The target is a tetratricopeptide repeat-containing protein from Nitrosomonas aestuarii.

Target sequence: MKQLRGEFPDGLLDQAIEALQQGETDQADSLFQQIENEGEGHIKRVAEAAFQRGKIAQDAIRYTDALEHYENAVRLQPYNTLHLNEAGLLHHTLANYKKAIAYFELVLATLEKFLGKDHPNTRTVQTNLDAAQTALSQSQRD

The starting design is a helical minibinder of 66 residues: MKTIEEKILEALEEKGGMESLVDLLEEVKDGKDRKRILEVVEEIASKGITAREFKKEGKKVLKKRR

Here is the predicted structure of the unmutated complex.
């Protein structure tokens, strides 16, 4: 059985370096570009896996693990608004209302810019933000 | 004494990307300062950049001369 192609970028790297050493600059540049493209694909897949592991751990009520996994996803894809929104929702569940608000504010700023205030996703995040702000206000009345 | 721009720069230097700004937003209470943080995020996001570039672009946005 062949090994998975995404696991062996070093083979392609060796080819690119060999092409460079032989003065085949156009071929070397093309191979380096392919390595960059595969790396971006791997990073995306790793971020998606981390996000799903966060969801699994959250469903199992392993919240410390879930936060770690969501943080990994956010570090790999910092602009993924789905990842950020779910991290905010977990913080809300844990009564970390200020942090949930911060996550939702960042998502909202991004979505308003790209989708507009009336987009369903933008409205959903606005609802999440409002709920977290209300929860914070109620928690401070005591 | 630190300006909001200095606090944003420090957050980007100490930690990567969006997590650093989440932490800063949790600490900052002033509405104008919070709005400034969100404006920086909007400008960075509009450039569609990687996590590494996020720090570099954030610094450029804050150090714009005019």
């Amino acid at each position: 059985m062949k090994q998975l192609r995404g696991e062996f970028p070093d083979g392609l790297l060796d080819q690119a370096i060999e092409a460079l050493q032989q003065g085949e600059t156009d071929q070397a540049d093309s191979l380096f570009q392919q390595i960059e493209n595969e790396g971006e694909g791997h990073i995306k897949r790793v971020a998606e896996a981390a996000f799903q592991r966060g969801k699994i751990a959250q469903d199992a009520i392993r919240y410390t693990d879930a936060l770690e996994h969501y943080e990994n996803a956010v570090r790999l894809q910092p602009y993924n608004t789905l990842h950020l929104n779910e991290a905010g929702l977990l913080h809300h569940t844990l009564a970390n209302y200020k942090k949930a608000i911060a996550y939702f504010e960042l998502v909202l700023a991004t979505l308003e810019k790209f989708l507009g205030k009336d987009h369903p996703n933008t409205r959903t995040v606005q609802t999440n933000l409002d709920a977290a702000q209300t929860a914070l206000s109620q928690s401070q009345r005591d | 004494m630190k300006t909001i721009e200095e606090k944003i720069l420090e957050a980007l230097e100490e930690k990567g990307g969006m997590e650093s700004l989440v932490d800063l937003l949790e600490e900052v209470k002033d509405g104008k300062d919070r709005k400034r943080i969100l404006e920086v995020v909007e400008e960075i996001a509009s450039k569609g950049i990687t996590a590494r570039e996020f720090k570099k672009e954030g610094k450029k946005v804050l150090k714009k001369r005019r």

The site spans several target helices and a loop bearing P78 and Y79. The target's A102, Y103 and L106 form a largely nonpolar patch, with charged E71, R75, K98, K99 and E105 elsewhere around the site. All structures and binding changes here are computed predictions, not laboratory measurements. Each trial mutates the best design so far, called the parent sequence, and is compared with it.

## Trial 1: L38E

Binder L38, in helix 3, rests against target E105 and L106. L38E is evaluated for its effect on binding, and the predicted call is unfavorable. The variant has no reliable pose, plausibly because a carboxylate suits neither a nonpolar neighbor nor an acidic one.

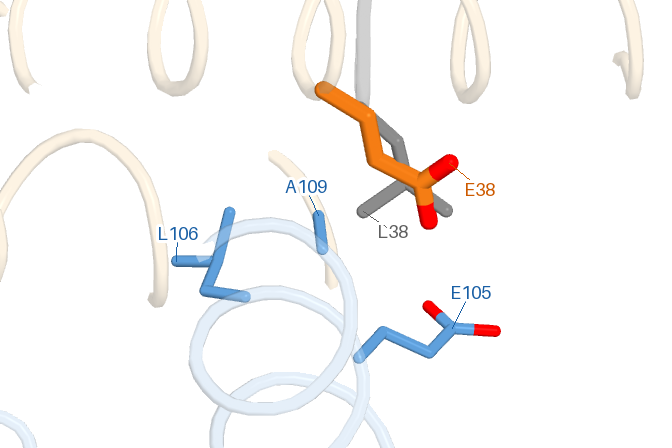
L38E beside target E105, L106 and A109, with the old side chain gray, the new one orange and target residues blue. Throughout, dashed lines are the polar contacts of just the one model drawn; the text counts only contacts that most of the models share.

## Trial 2: V41I+A51M

Binder V41 in helix 3 contacts target L106, and binder A51 in helix 4 contacts target P78. The V41I+A51M variant's predicted affinity sinks below that of the parent sequence. Its placement becomes uncertain. Either larger side chain could crowd the interface, but their effects cannot be separated.

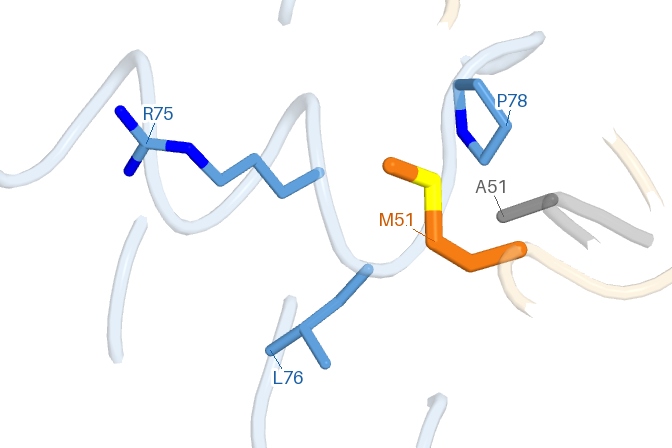
A51M beside target R75, L76 and P78.

## Trial 3: S46D

Binder S46, in helix 3, grazes target K113 and F114. With S46D on the binder, modelled binding is about flat, and the parent sequence stays. The aspartate forms a salt bridge with target K113, which may only repay the cost of taking both charges out of water.

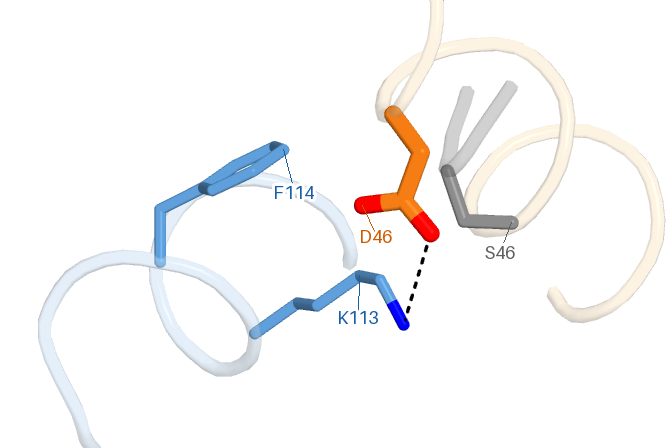
S46D beside target K113 and F114.

## Trial 4: E42R

Binder E42, in helix 3, lies against target A109. Predicted binding with E42R holds, and the mutation is not kept. Arginine makes the same contact, suggesting that the side chain's carbon stem matters more here than its charge.

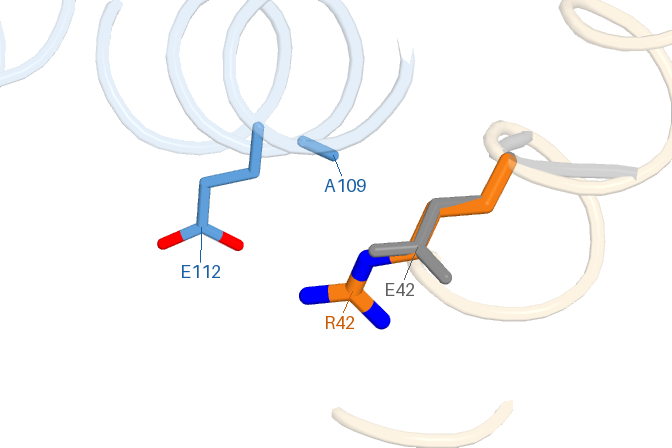
E42R beside target A109 and E112.

## Trial 5: E26H+R34Q

Binder E26 in helix 2 touches target K98 and forms a salt bridge with target K99, while binder R34 in helix 3 pairs with target E105. E26H+R34Q is expected to weaken binding. No dependable pose emerges. Lost charge pairing may contribute, but neither mutation can be singled out.

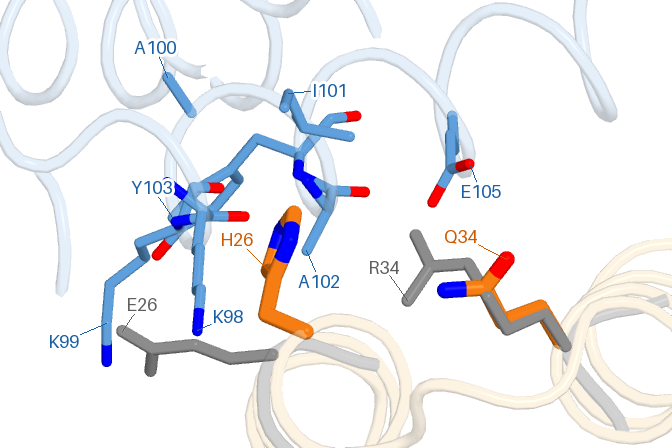
E26H+R34Q laid onto the earlier design's pose, near target K98, K99 and E105.

## Trial 6: A51P

Binder A51 sits against P78 in the target's loop. Introducing A51P increases predicted affinity, and it enters the parent sequence. Proline reaches both target P78 and Y79, although binder M18 loses its contact with that tyrosine. The compact ring probably fits the loop well and may stiffen the binder's backbone.

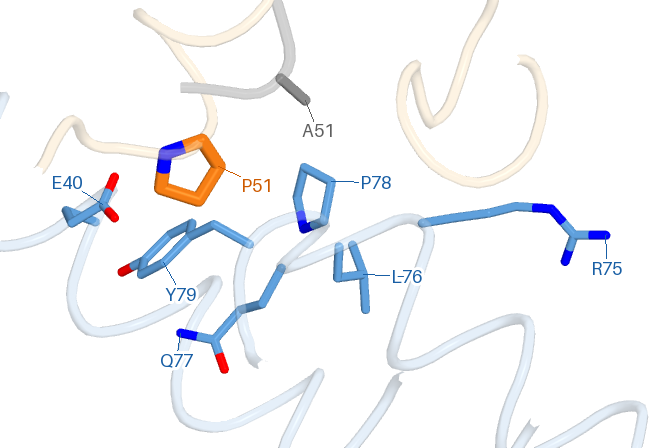
A51P beside target L76, P78 and Y79.

## Trial 7: V22A+E42R

Binder V22, in helix 2, contacts target K99, Y103 and L106. Binder E42 touches target A109 and lies near the like-charged target E112. The computed verdict on V22A+E42R is favorable, and both mutations carry forward.

Binder A22 retains only target Y103, while binder R42 meets target A109 and K113. Binder L21 gains contact with target L106, and binder I44 and F54 with target Y79. Alanine may let the helices settle closer, and arginine may relieve repulsion. E42R alone is neutral on the starting design, which hints at a role for V22A without isolating it.

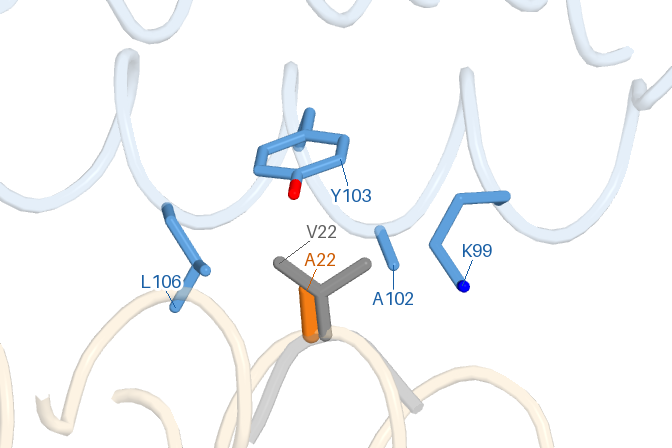
V22A beside target K99, A102, Y103 and L106.

## Trial 8: L25I

Binder L25, in helix 2, covers target A102 and L106. The L25I variant's modelled affinity falls below that of the parent sequence. Isoleucine touches the same residues, so the contacts do not explain the loss. Branching nearer the backbone may suit this helix less well.

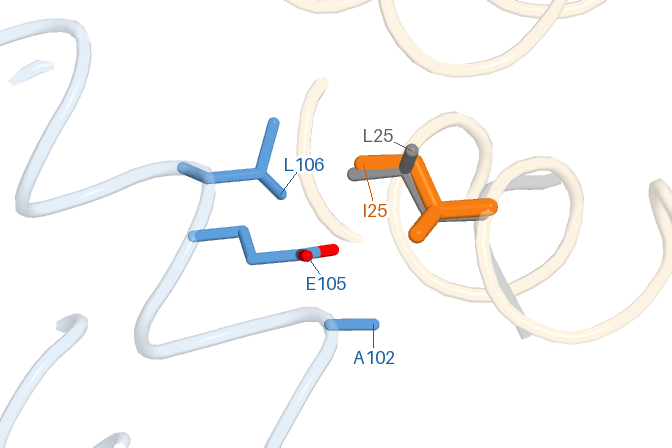
L25I beside target A102, E105 and L106.

## Trial 9: G16N+S46D

Binder G16, in a loop, brushes target R75 and P78, and binder S46 just reaches target K113. With G16N+S46D, predicted binding is sharply down. Binder N16 leans on target R75, the new aspartate has no stable partner, and binder R52 loses its salt bridge to target E40. Replacing a flexible glycine may strain the loop in this parent sequence, though either mutation could contribute.

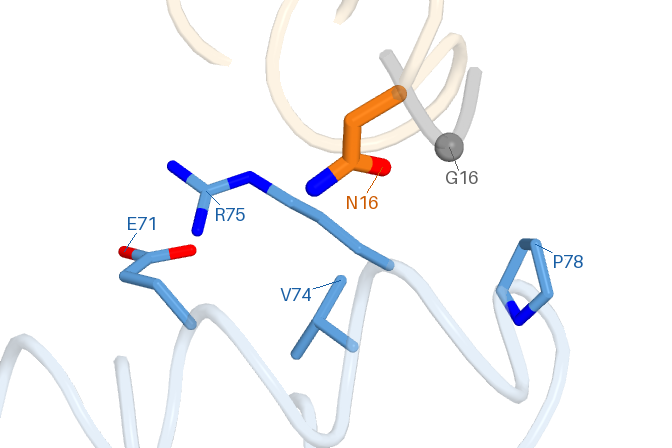
G16N beside target E71, V74, R75 and P78.

## Trial 10: E26A+I49L

Binder E26 lies along target K98 and K99, pairing with the latter, and binder loop residue I49 skims target Y79. Computed binding with E26A+I49L worsens. Alanine touches both lysines without the salt bridge, and leucine still only skims the tyrosine. Binder L21 and A45 lose contact with target L106 and T110, respectively, suggesting a shift in packing that either mutation could cause.

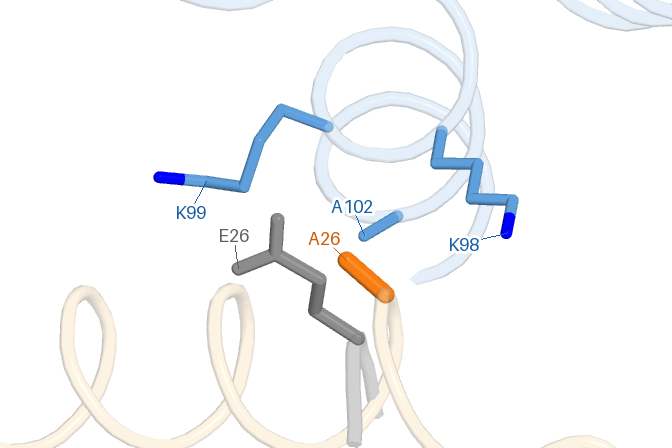
E26A beside target K98, K99 and A102.

## Trial 11: G16N

Binder G16, in light contact with target R75 and P78, now changes alone. G16N is expected to weaken binding greatly. The asparagine hydrogen-bonds to the backbone of target E71 and rests on target R75, gains that do not explain the result. Accommodating it may carry a cost elsewhere in this parent sequence.

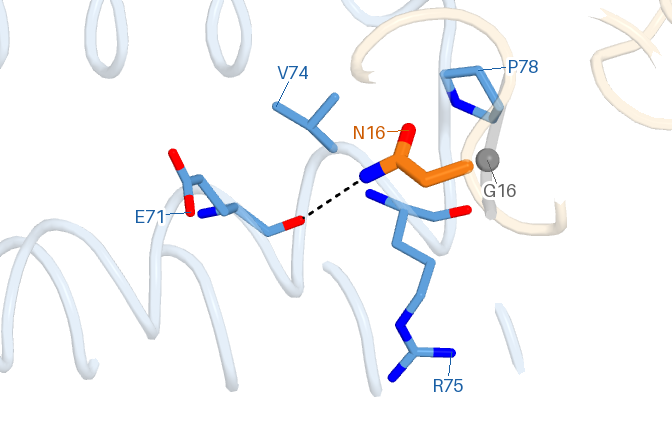
G16N with target E71, V74, R75 and P78.

## Trial 12: I49L+R52E

Binder I49 grazes target Y79, and binder R52 in helix 4 forms salt bridges with target E36 and E40. Introducing I49L+R52E decreases predicted affinity. Leucine meets the tyrosine more fully, but binder E52 has no lasting contact. Reversing the charge beside two acids is a plausible cause, although I49L may also contribute.

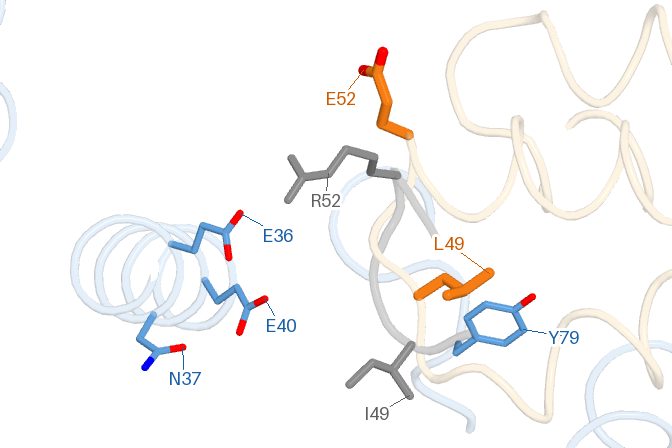
I49L+R52E with target E36, N37, E40 and Y79.

## Trial 13: G16N+I44A

Binder G16 brushes target R75 and P78, while binder I44 in helix 3 presses on target Y79. The predicted call on G16N+I44A is favorable, and both mutations join the parent sequence.

Binder N16 hydrogen-bonds to the backbone and side chain of target E71, and binder A44 has no steady contact. Binder N16 and K15 both touch target R75, despite the lysine's like charge. Binder E19 and R52 lose their salt bridges to target R75 and E40, and binder L21 leaves target L106.

This variant differs from that of trial 11 only by I44A, so the smaller side chain helps when asparagine is present, perhaps by letting the binder reseat. I44A alone is untested.

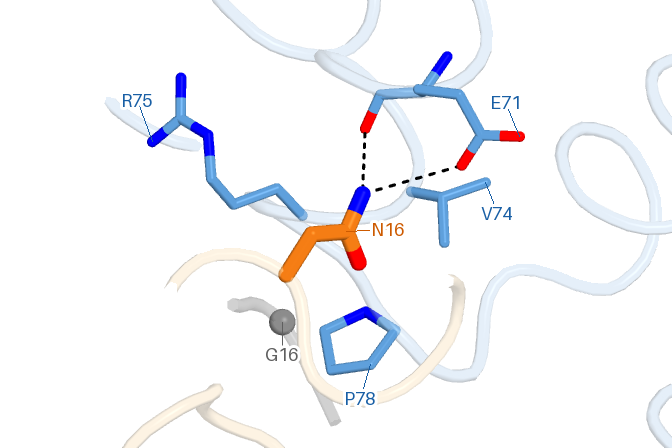
G16N near target E71, V74, R75 and P78.

## Trial 14: A22V+I49L

Binder A22 touches target Y103, and binder I49 now lies against target Y79 and makes a backbone hydrogen bond to it. The A22V+I49L variant's predicted affinity drops below that of the parent sequence. Valine regains target K99 and L106, and binder L38 also regains that leucine. However, binder L49 loses the hydrogen bond and most of the tyrosine contact, while binder K15 and P51 leave target R75 and P78. Looser contact around the target's loop may be responsible, through either mutation.

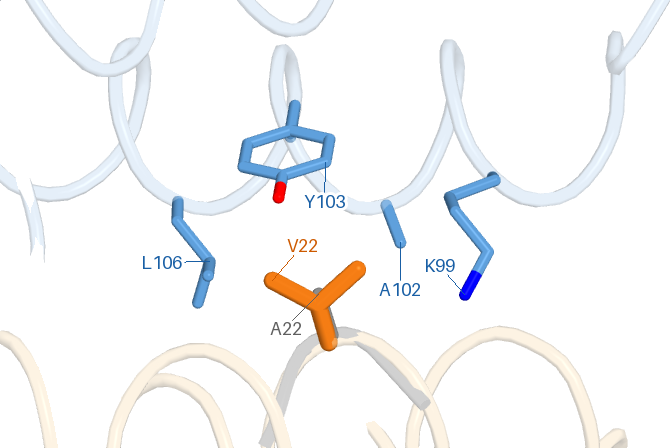
A22V beside target K99, A102, Y103 and L106.

## Trial 15: L25E+R34Y

Binder L25 covers target A102 and L106, and binder R34 pairs with target E105. With L25E+R34Y, modelled binding is steeply down. The variant cannot be placed with confidence. Putting a charge on the nonpolar patch and removing a salt bridge could each be costly.

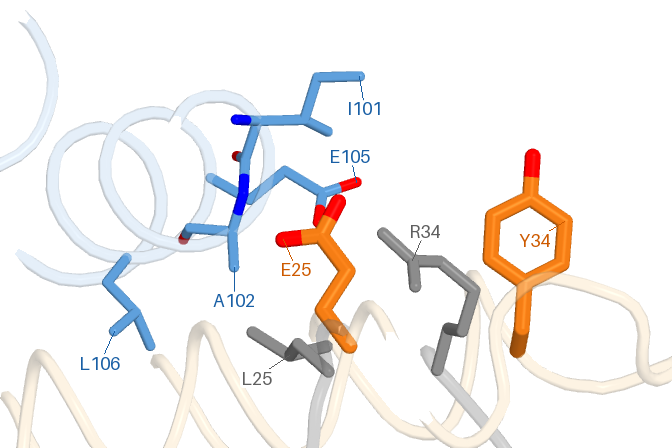
L25E+R34Y laid onto the earlier design's pose, near target I101, A102, E105 and L106.

## Trial 16: E26A

Binder E26 still contacts target K98 and K99, with a salt bridge to the latter. Predicted binding with E26A improves, and the mutation is kept. Alanine touches both lysines but gives up the bridge, so the contacts alone do not explain the gain. Its strong helix preference may outweigh an exposed ion pair. The loss in trial 10 may therefore reflect I49L or the different parent sequence.

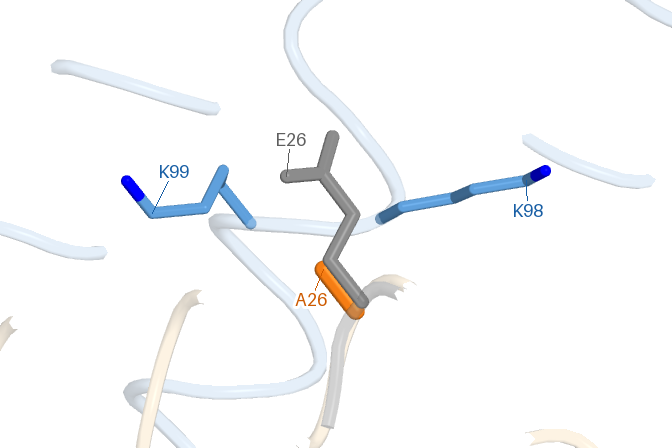
E26A beside target K98 and K99.

## Trial 17: I49L

Binder I49 holds target Y79 through packing and a backbone hydrogen bond. I49L is expected to weaken binding greatly. Leucine keeps the packing but loses the hydrogen bond, and binder K15 leaves target R75. New contacts from binder A45 and F54 to target Y79 do not compensate. Isoleucine's shape probably positions the loop better, consistent with every variant containing I49L faring worse.

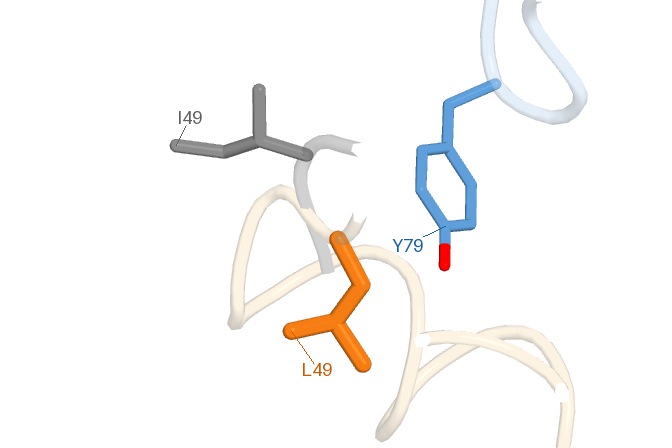
I49L beside target Y79.

## What the predictions favor

The best design comes from trial 16 and carries G16N+V22A+E26A+E42R+I44A+A51P. It is predicted to bind far better than the starting design, with a confidently modelled interface.

Final sequence: MKTIEEKILEALEEKNGMESLADLLAEVKDGKDRKRILEVVREAASKGITPREFKKEGKKVLKKRR

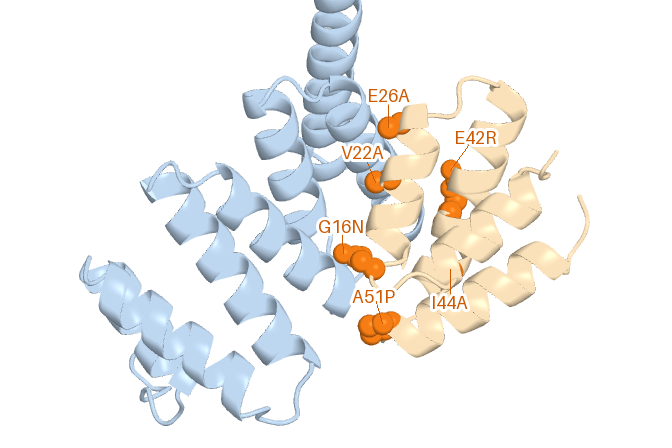
The final complex, with the target pale blue, the binder pale orange and side chains that differ from the start as orange spheres.

The predictions favor a nonpolar center, with binder M18, L25 and V41 against target L106. Beside it, binder L38 lies against target E105 and binder R34 supplies a complementary charge. At the target's P78 and Y79 loop, they favor proline at binder position 51 and isoleucine at 49, each supported by a single mutation, with binder F54 adding aromatic contact.

Alanine is favored at binder position 26, facing target K98 and K99. Alanine at binder position 22, facing target Y103, is favored alongside arginine at 42. Asparagine at binder position 16 reaches the backbone of target E71, but is favored only in company with alanine at 44.

The predictions argue against glutamate at binder position 38 and probably 25, and against exchanging leucine and isoleucine at 25 or 49. Paired mutations also suggest caution about V41I+A51M and about replacing binder R34 or reversing the charge of binder R52. Overall, they favor well-fitting side chains over extra salt bridges to the target's lysines.